# Reading mutations in a nanobody against a DnaJ domain-containing protein

The starting design is a 121-residue nanobody (VHH) with no reliably predicted way of sitting on its target, a DnaJ domain-containing protein from an unclassified Sphingobium. All structures and binding effects described here come from computation, not experiment.

Target sequence: MIKWRNLDDPYSDRLASVRAQTPHDILGVPADCTKTQARRAYLALVKTYHPDHADPFMAAYNQEMLKLVNQAYAHVSKQAV

Starting nanobody: EVQLVESGGGLVQAGGSLRLSCAASGRTSSIEYMGWFRQAPGKERTFVARISWSDGSTYYADSVKGRFTISRDNAKNTVYLQMNSLKPEDTAIYYCAALVSISPFFIRLYWGQGTQVTVSS

The predicted pose of the binder on its target:
Amino acid sequence: MIKWRNLDDPYSDRLASVRAQTPHDILGVPADCTKTQARRAYLALVKTYHPDHADPFMAAYNQEMLKLVNQAYAHVSKQAV
Amino acid sequence: EVQLVESGGGLVQAGGSLRLSCAASGRTSSIEYMGWFRQAPGKERTFVARISWSDGSTYYADSVKGRFTISRDNAKNTVYLQMNSLKPEDTAIYYCAALVSISPFFIRLYWGQGTQVTVSS
């Protein structure tokens, strides 16, 4: 399988950078967001990574990003009012 | 949004050369990499070469090393593929690709329409 390869591969490094972010930062919401704000941000990200056909060369990246977005939403929605 | 337009494909004799061009337009300031892929008849699309937009570093598939050279013209937002010592197995549709940052955490891959390269023996 041929990928975008090199030492500064933004595919691999970008996933590592995202995993290091807080759940609120991944969703792009403030720490004191409401459940409505969290849900709205979540749905926008899901649209970005779900309804668009996954490019075969981006499929693994998009799948991993959706997992991180889902995990972040689960965390943030438990804390929000 | 980024649009990519390839040109320079055609029919060439084995041992010959071609130069492909790909012009990027739209939100080109967020391009991180540009590159070339190819798809031979009945085969899946495969990587050929890419160039980093920030520092100009290059990377090549083993099958083209020493024969193909990727380069860029930053002022024109254009990437080139100089293809030398062409072989019949280089026959394919060549696609330009751009890996673009759409936010601090999110990237997207854009494709051109493809340009046919046919190498006759």
């Amino acid at each position: 399988m041929i990928k975008w390869r090199n030492l500064d591969d933004p595919y691999s490094d970008r996933l590592a950078s995202v995993r290091a972010q807080t759940p609120h930062d991944i969703l792009g919401v403030p720490a004191d967001c409401t459940k409505t704000q969290a849900r709205r941000a979540y749905l926008a990200l899901v649209k970005t990574y779900h309804p668009d056909h996954a490019d075969p060369f981006m499929a693994a990246y998009n799948q991993e990003m959706l997992k991180l977005v889902n995990q972040a939403y689960a965390h943030v929605s438990k804390q929000a009012v | 949004e980024v649009q990519l337009v390839e040109s320079g494909g055609g029919l060439v004799q084995a041992g010959g050369s071609l130069r492909l061009s790909c012009a990027a337009s739209g939100r080109t300031s967020s391009i991180e990499y540009m590159g070339w892929f190819r798809q031979a008849p009945g085969k899946e699309r495969t990587f050929v070469a890419r160039i980093s937009w920030s520092d100009g570093s290059t990377y090549y598939a083993d099958s083209v090393k020493g024969r193909f050279t990727i380069s860029r013209d930053n002022a024109k937002n254009t990437v080139y593929l100089q293809m030398n010592s062409l072989k019949p197995e280089d026959t394919a549709i060549y696609y330009c690709a751009a890996l673009v940052s759409i936010s601090p955490f999110f990237i997207r891959l854009y494709w051109g329409q493809g340009t046919q390269v046919t190498v006759s023996s």

Residues are numbered sequentially along each chain, not by an antibody scheme. Every mutation is in the nanobody, and each mutant is made from and compared with the best design so far, the incumbent.

## Phe105Pro, Phe106Leu, Ile107Leu

Problem: These three CDR3 residues have no known target partners. Does changing them improve or worsen predicted binding?

Solution: It worsens it, so the starting design stays. The mutant has no reliable pose either, leaving the cause open, though removing two aromatic rings may cost useful packing surface.

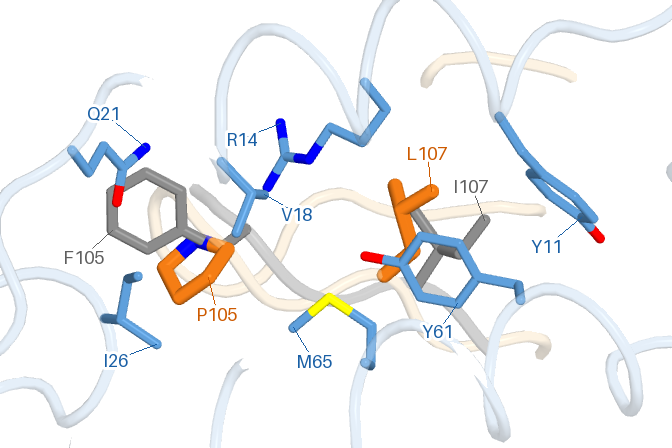
Phe105Pro and Ile107Leu with target Tyr11, Arg14, Val18 and Tyr61, showing old side chains in gray, new ones in orange and target residues in blue. Dashes in these pictures mark polar contacts in a single prediction; a bond that most other predictions lack is treated as absent in the text.

## Ser103Trp, Ile107Phe, Arg108Lys

Problem: Two aromatic rings enter CDR3 and one positive residue replaces another, all at sites with unresolved contacts. Would this disrupt binding?

Solution: No, predicted binding looks undisturbed, and the incumbent stays. Phe107 packs against target Tyr11, Arg14, Met58 and Tyr61, suggesting a site for a hydrophobic side chain. Trp103 and Lys108 find no lasting partner.

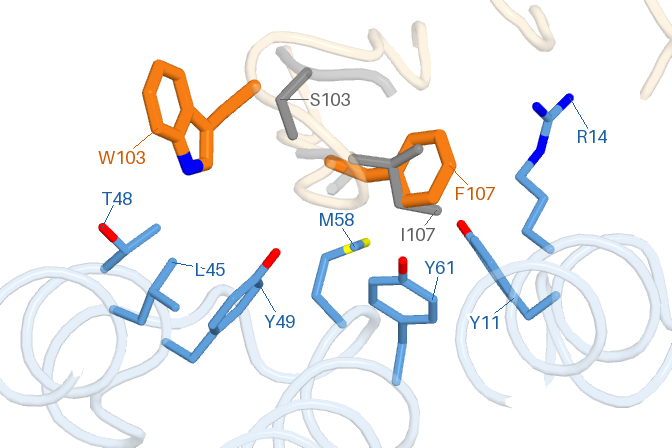
Ile107Phe and Ser103Trp with target Tyr11, Arg14, Tyr49, Met58 and Tyr61.

## Ala97Val, Leu99Trp, Leu109His

Problem: Two CDR3 side chains grow and a third becomes more polar; none has established contacts. Should these mutations go into an affinity-maturation round?

Solution: No; they seem to undermine predicted binding. No dependable pose emerges to show which is responsible.

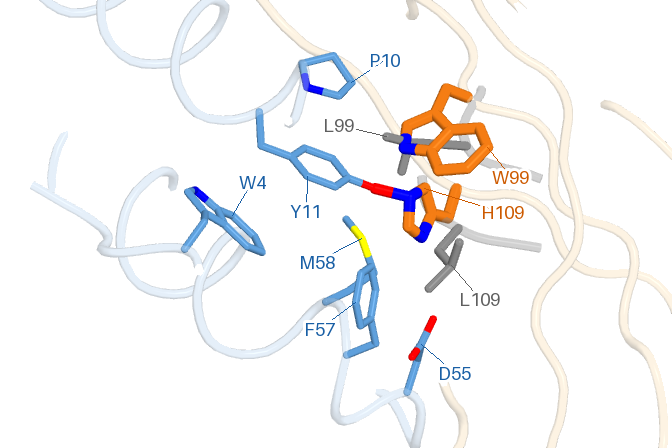
Leu109His and Leu99Trp with target Trp4, Tyr11, Phe57 and Met58.

## Tyr33Phe, Asp55Glu, Leu109Phe

Problem: CDR1 loses a hydroxyl, a CDR2 acid lengthens and CDR3 gains a ring, at positions with unknown partners. Does this do anything to binding at all?

Solution: Yes, it is predicted to weaken it, and the mutant is dropped. The changes look mild, and the uncertain pose offers no explanation.

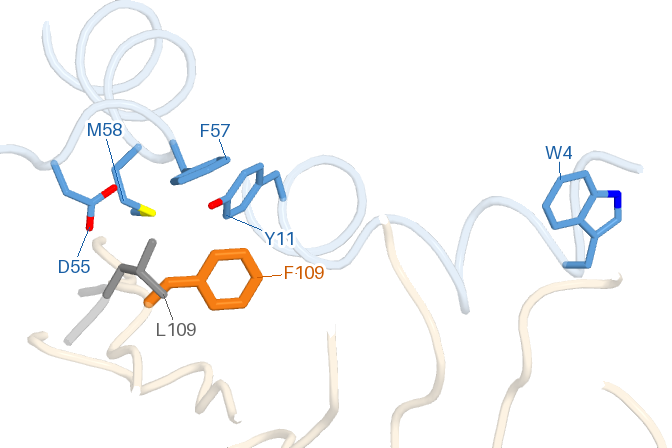
Leu109Phe with target Trp4, Tyr11, Asp55, Phe57 and Met58.

## Ser101Pro, Phe105Pro, Ile107Leu

Problem: Two prolines and a leucine replace CDR3 residues with undefined contacts. Can you tell whether binding improves or worsens?

Solution: It worsens in the prediction, so nothing is kept. The pose remains unsettled. Proline restricts the backbone and lacks an amide hydrogen, which may suit this loop poorly.

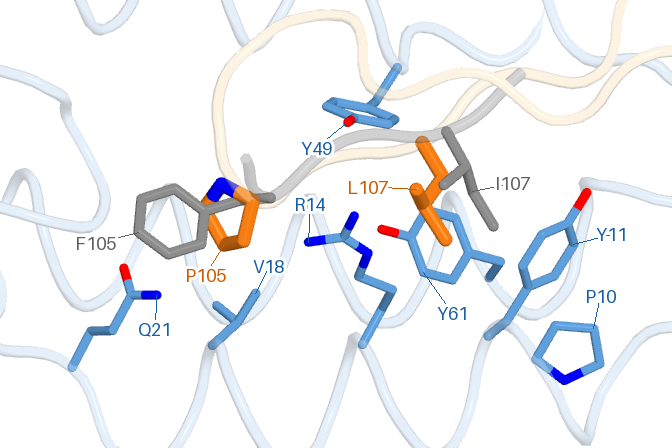
Ile107Leu and Phe105Pro with target Tyr11, Arg14, Val18 and Tyr61.

## Leu99Arg, Phe105Asp, Leu109Phe

Problem: Two hydrophobic CDR3 residues become charged and a third becomes aromatic, with no prior contacts to guide us. Would binding be disrupted?

Solution: Yes, modelled binding suffers, and the incumbent stays. No contacts can be trusted, but charges are costly to bury, which could matter if these positions face the target.

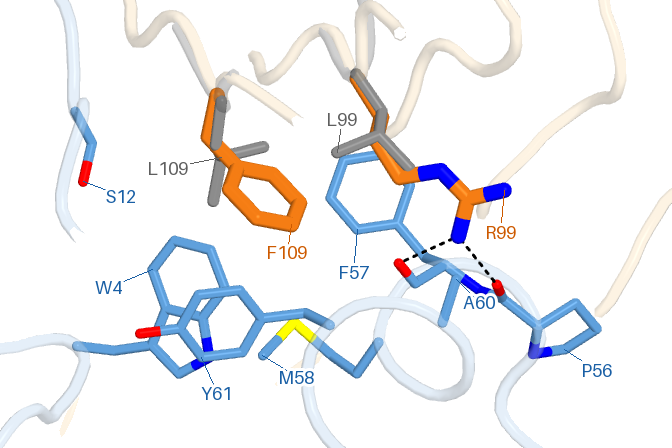
Leu109Phe and Leu99Arg with target Trp4, Phe57, Met58 and Tyr61, the old binder overlaid on the new pose.

## Tyr33Ala, Arg50Ala, Ser52Asp

Problem: Two large residues in CDR1 and CDR2 shrink, and CDR2 gains an acid. Their original partners are unknown. Should this set go into affinity maturation?

Solution: It is optional; predicted binding seems unaffected, and the set is not carried forward. Ala33 rests against target Trp4, while Ala50 and Asp52 make no persistent contact. The large side chains apparently add little, taken together, to the starting design.

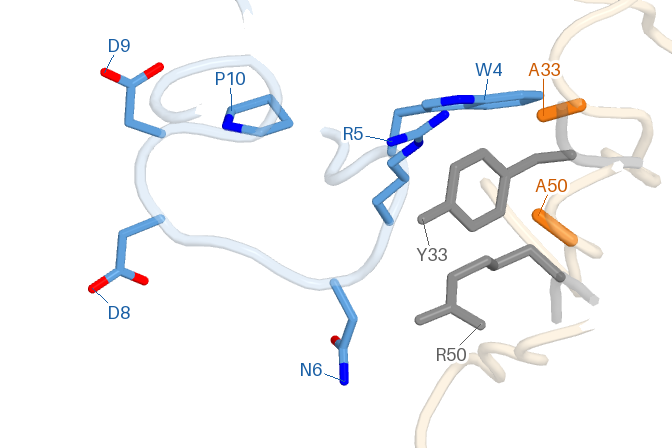
Tyr33Ala and Arg50Ala with target Trp4, Arg5, Asn6 and Pro10.

## Met34Val, Phe106Leu, Ile107Leu

Problem: One CDR1 and two CDR3 residues, none yet placed against the target, become different hydrophobic residues. Does binding change at all?

Solution: Not really; the prediction is neutral and the incumbent remains, with the mutant's pose also uncertain. Two of these mutations appeared in the weaker first mutant, which casts suspicion on Phe105Pro, although Met34Val prevents a clean comparison.

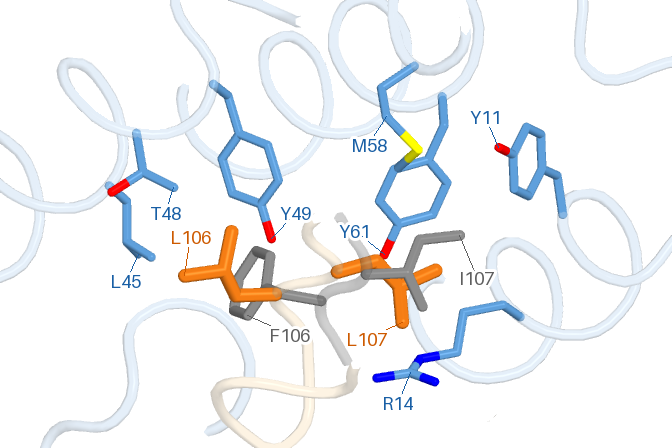
Ile107Leu and Phe106Leu with target Tyr11, Thr48, Tyr49 and Tyr61.

## Tyr33Phe, Ile107Asp, Arg108Tyr

Problem: CDR1 loses a hydroxyl while CDR3 gains an acid and loses a base, all at sites without assigned contacts. Is binding expected to improve or worsen?

Solution: It is expected to worsen, so the mutant is set aside. It has no reliable pose, but aspartate may be a poor match for the largely hydrophobic patch that Phe107 reached earlier.

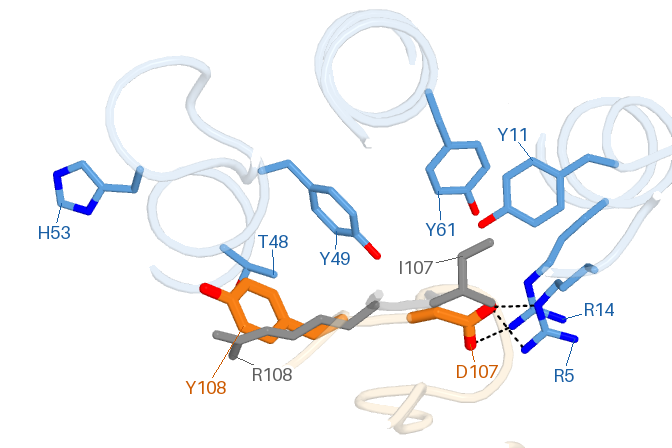
Ile107Asp and Arg108Tyr with target Tyr11, Arg14, Tyr49 and Tyr61.

## Ser30Gly, Asp55Ser, Arg108Lys

Problem: One side chain in each CDR gets smaller, and none has a known partner. Would that disrupt binding?

Solution: No, computed binding stays about the same, and so does the incumbent. With the pose unresolved, we learn only that the combination seems tolerated.

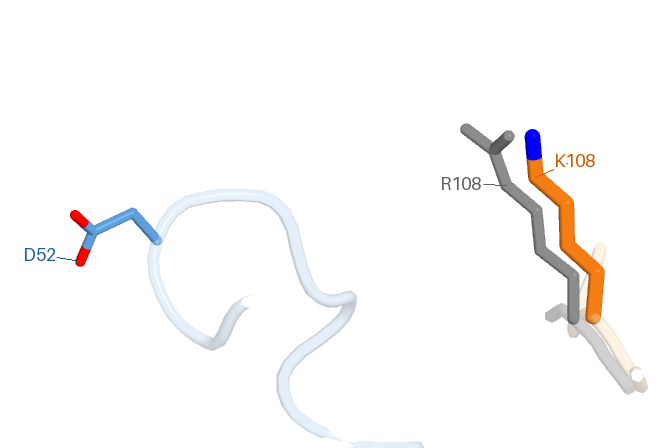
Arg108Lys with target Asp52.

## Gly35Trp, Ala97Phe, Phe105His

Problem: Two tiny residues in CDR1 and CDR3 become bulky, and a CDR3 ring turns polar. Their contacts are undetermined. Do these mutations belong in affinity maturation?

Solution: No; they are predicted to undermine binding. The pose is too uncertain to say why, though large rings at the bases of the loops could crowd the nanobody itself.

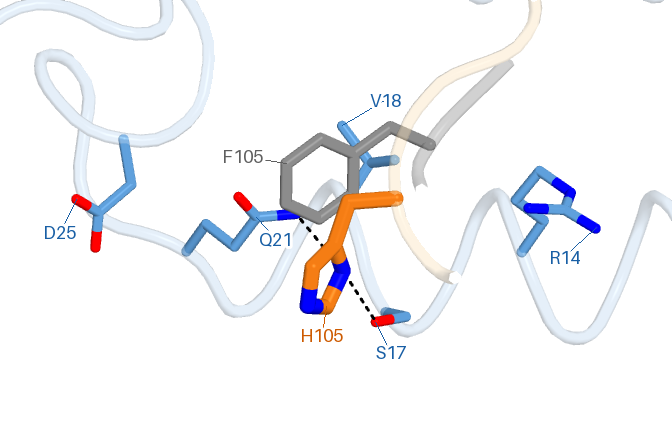
Phe105His with target Arg14, Ser17, Val18, Gln21 and Asp25.

## Pro104Phe, Ile107Leu, Leu109Trp

Problem: CDR3 gains two aromatic rings and trades isoleucine for leucine, at positions without established partners. Does this do anything to binding?

Solution: Yes, it greatly strengthens predicted binding, and this mutant becomes the incumbent. Phe104 packs against target Ser17, Val18 and Gln21, and its backbone hydrogen-bonds to target Arg14. Leu107 lies against target Tyr11, Arg14 and Tyr61. Trp109 covers target Phe57 and Met58 and hydrogen-bonds to Tyr11.

Ile107Leu has appeared before without a gain, so the aromatics probably matter, though neither is tested alone. Tryptophan combines a broad surface with a hydrogen-bond donor, a pairing that the earlier phenylalanine and smaller histidine at 109 cannot match.

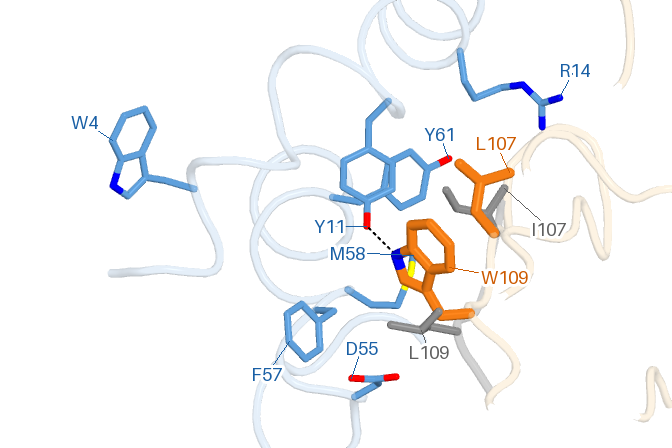
Leu109Trp and Ile107Leu with target Tyr11, Arg14, Phe57, Met58 and Tyr61.

## Ser29Asp, Phe104Arg, Trp109Phe

Problem: Ser29 in CDR1 has no regular partner. In CDR3, Phe104 lies along the target helix around Val18, and Trp109 engages target Tyr11, Phe57 and Met58. Do these replacements improve or worsen binding?

Solution: They sharply worsen predicted binding, and the incumbent holds. The pose is no longer dependable. Phenylalanine cannot supply tryptophan's side-chain hydrogen bond, and arginine brings positive charge near target Arg14; either could contribute.

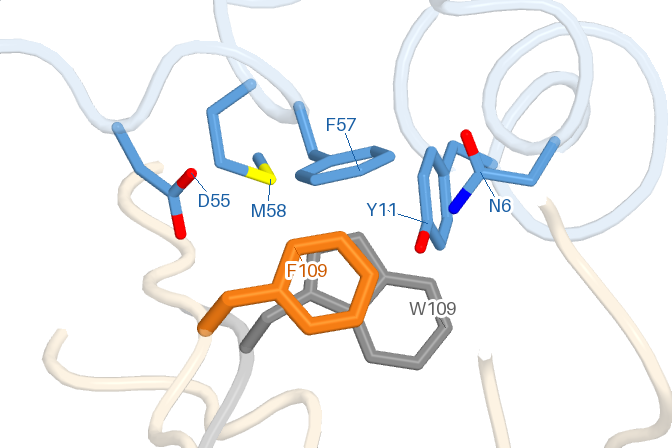
Trp109Phe with target Tyr11, Asp55, Phe57 and Met58.

## Arg50Pro, Ser52Asn, Tyr59Leu

Problem: In CDR2, Arg50 touches target Pro10, while Ser52 and Tyr59 have no consistent contacts. Would replacing all three disrupt binding?

Solution: No, it enhances predicted binding, giving a new incumbent. Pro50 packs on target Trp4, Leu59 meets target Trp4, Asn6 and Leu7, and Asn52 hydrogen-bonds to the backbone of target Ile2. The nanobody's Glu32 and Tyr33 also reach Ile2, with Tyr33 bonding to its backbone and leaving Pro10.

The likely gain is a second gripping surface, where compact nonpolar side chains accommodate the target's N-terminal loop and polar groups hold its backbone.

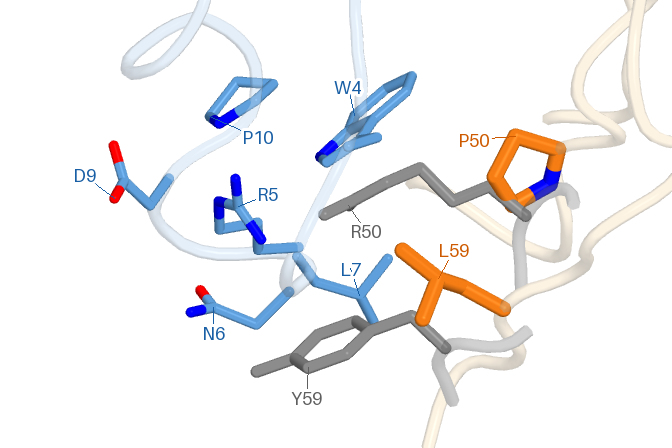
Arg50Pro and Tyr59Leu with target Trp4, Asn6, Leu7 and Pro10.

## Asn52Ser, Leu59Tyr, Phe105Pro

Problem: In CDR2, Asn52 and Leu59 hold the target's N-terminal loop. Phe105 in CDR3 packs among target Val18, Gln21, Asp25, Ile26 and Met65, and its backbone hydrogen-bonds to target Tyr49 and Tyr61. Should these mutations advance to affinity maturation?

Solution: No; they severely undermine predicted binding. The pose shifts, and nanobody positions 32, 33 and 52 all release target Ile2. Pro105 keeps only the Tyr61 bond and Met65 packing. New hydrogen bonds from Tyr59 to target Asp9 and from Ser101 to target Arg14 apparently cannot offset losses on both surfaces.

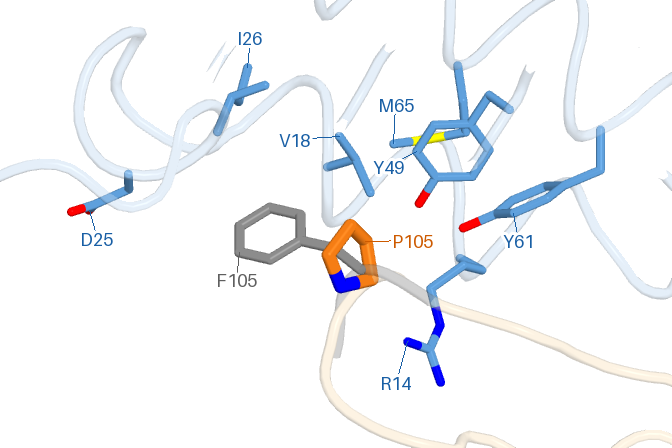
Phe105Pro with target Val18, Ile26, Tyr49, Tyr61 and Met65.

## Met34Val, Phe106Tyr, Arg108Lys

Problem: Met34 in CDR1 makes no sustained target contact. In CDR3, Phe106 rests on target Thr48 and Tyr49, and Arg108 only grazes target Met58. Do these mutations affect binding at all?

Solution: Yes, they strengthen it in the model, and the mutant takes over as incumbent. Tyr106 touches only Thr48, while Val34 and Lys108 behave like their predecessors. Elsewhere, Ser101 gains a hydrogen bond to target Arg14 and Tyr33 leaves target Lys3. The mutated residues' contacts do not explain the gain; a subtle loop adjustment might.

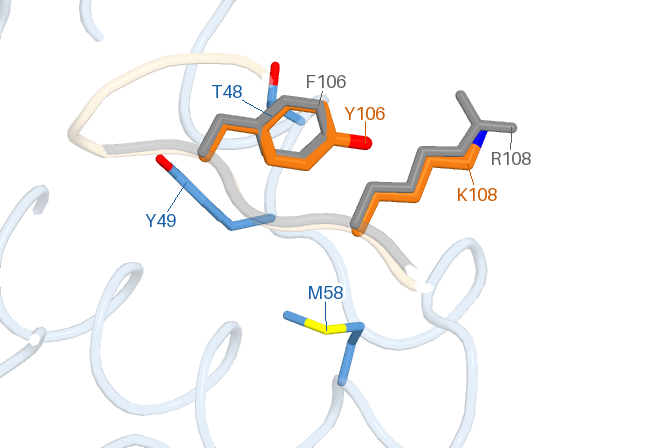
Phe106Tyr and Arg108Lys with target Thr48, Tyr49 and Met58.

## Glu32Arg, Phe105Tyr, Leu107Arg

Problem: Glu32 in CDR1 touches target Ile2 and forms a salt bridge with Arg14. In CDR3, Phe105 sits among target Val18, Ile26 and Met65, and Leu107 meets target Ile2, Tyr11, Arg14 and Tyr61. Does predicted binding improve or worsen?

Solution: It worsens greatly, and the incumbent is retained. The mutant has no trustworthy pose. Both new arginines would probably repel target Arg14, and the salt bridge cannot survive. Tyrosine's hydroxyl may also fit poorly at 105, but its effect is not isolated.

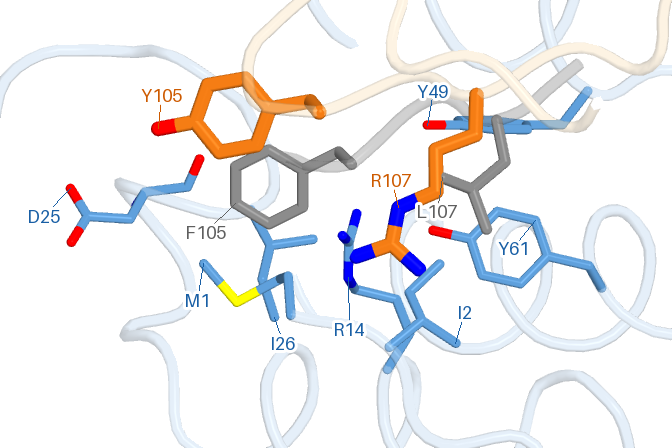
Phe105Tyr and Leu107Arg with target Ile2, Arg14, Ile26 and Tyr61, the mutant overlaid on the earlier design's pose.

## Asn52Asp, Phe104Arg, Trp109Leu

Problem: Asn52 in CDR2 bonds to the backbone of target Ile2. In CDR3, Phe104 packs on target Arg14, Ser17, Val18 and Gln21, while Trp109 covers target Trp4, Phe57 and Met58 and bonds to Tyr11. Would these mutations disrupt binding?

Solution: Yes, predicted binding is badly disrupted, so they are discarded. Asp52 keeps the Ile2 bond. Arg104 keeps its backbone bond to target Arg14 and adds a hydrogen bond to Gln21, but loses the packing. Leu109 touches only target Asp55 and Met58, and Tyr33 loses its bonds to the target backbone. Minor new packing by Leu99 and Tyr106 does not seem to replace two aromatic rings.

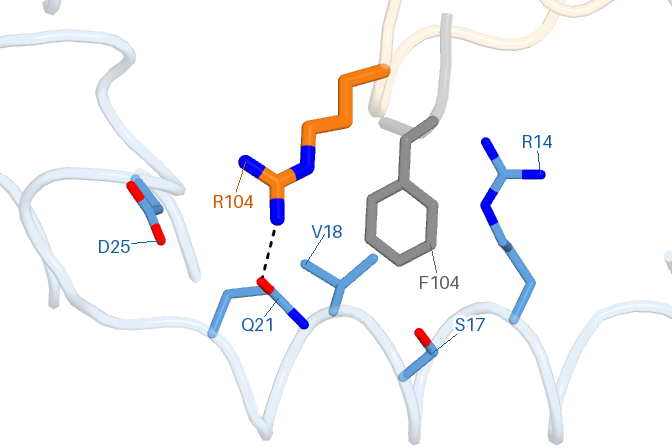
Phe104Arg with target Arg14, Ser17, Val18 and Gln21.

## What this target wants from a binder

The best design carries Pro104Phe, Ile107Leu and Leu109Trp, then Arg50Pro, Ser52Asn and Tyr59Leu, then Met34Val, Phe106Tyr and Arg108Lys. It has a confidently modelled interface and far better predicted binding than the start.

Final nanobody: EVQLVESGGGLVQAGGSLRLSCAASGRTSSIEYVGWFRQAPGKERTFVAPINWSDGSTLYADSVKGRFTISRDNAKNTVYLQMNSLKPEDTAIYYCAALVSISFFYLKWYWGQGTQVTVSS

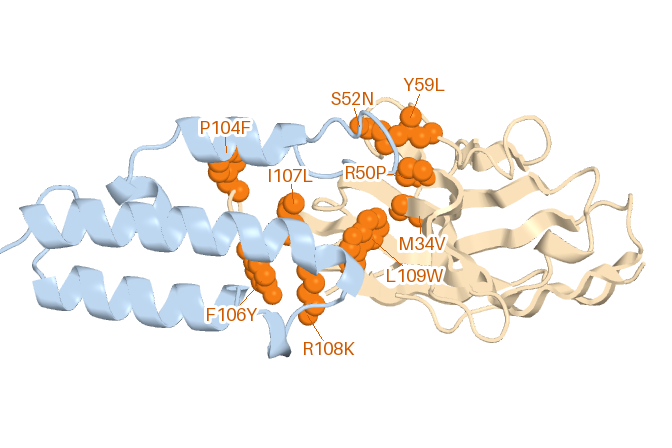
The final complex, with the target pale blue, the nanobody pale orange and side chains that differ from the start as orange spheres.

The predictions favor a hydrophobic CDR3 spread across the target's helices. That means phenylalanine at 104 beside target Val18, phenylalanine at 105 against Ile26 and Met65, leucine at 107 between Tyr11 and Tyr61, and tryptophan at 109, covering Phe57 and bonding to Tyr11. The nanobody's framework residues Phe37, Arg45, Phe47 and Trp111 also surround target Phe57.

For the target's N-terminal loop, they favor compact nonpolar Pro50 and Leu59 around Trp4 and Leu7, with Tyr33 and Asn52 hydrogen-bonding to the backbone. Target Arg14 is paired with an acid, Glu32, and a hydroxyl, Ser101.

The mutants the predictions disfavor put positive charge near target Arg14, place a charge at 107, replace Phe105, or shrink Phe104 and Trp109 or make them more flexible. Because every mutation comes with two others, these preferences are inferences from combinations.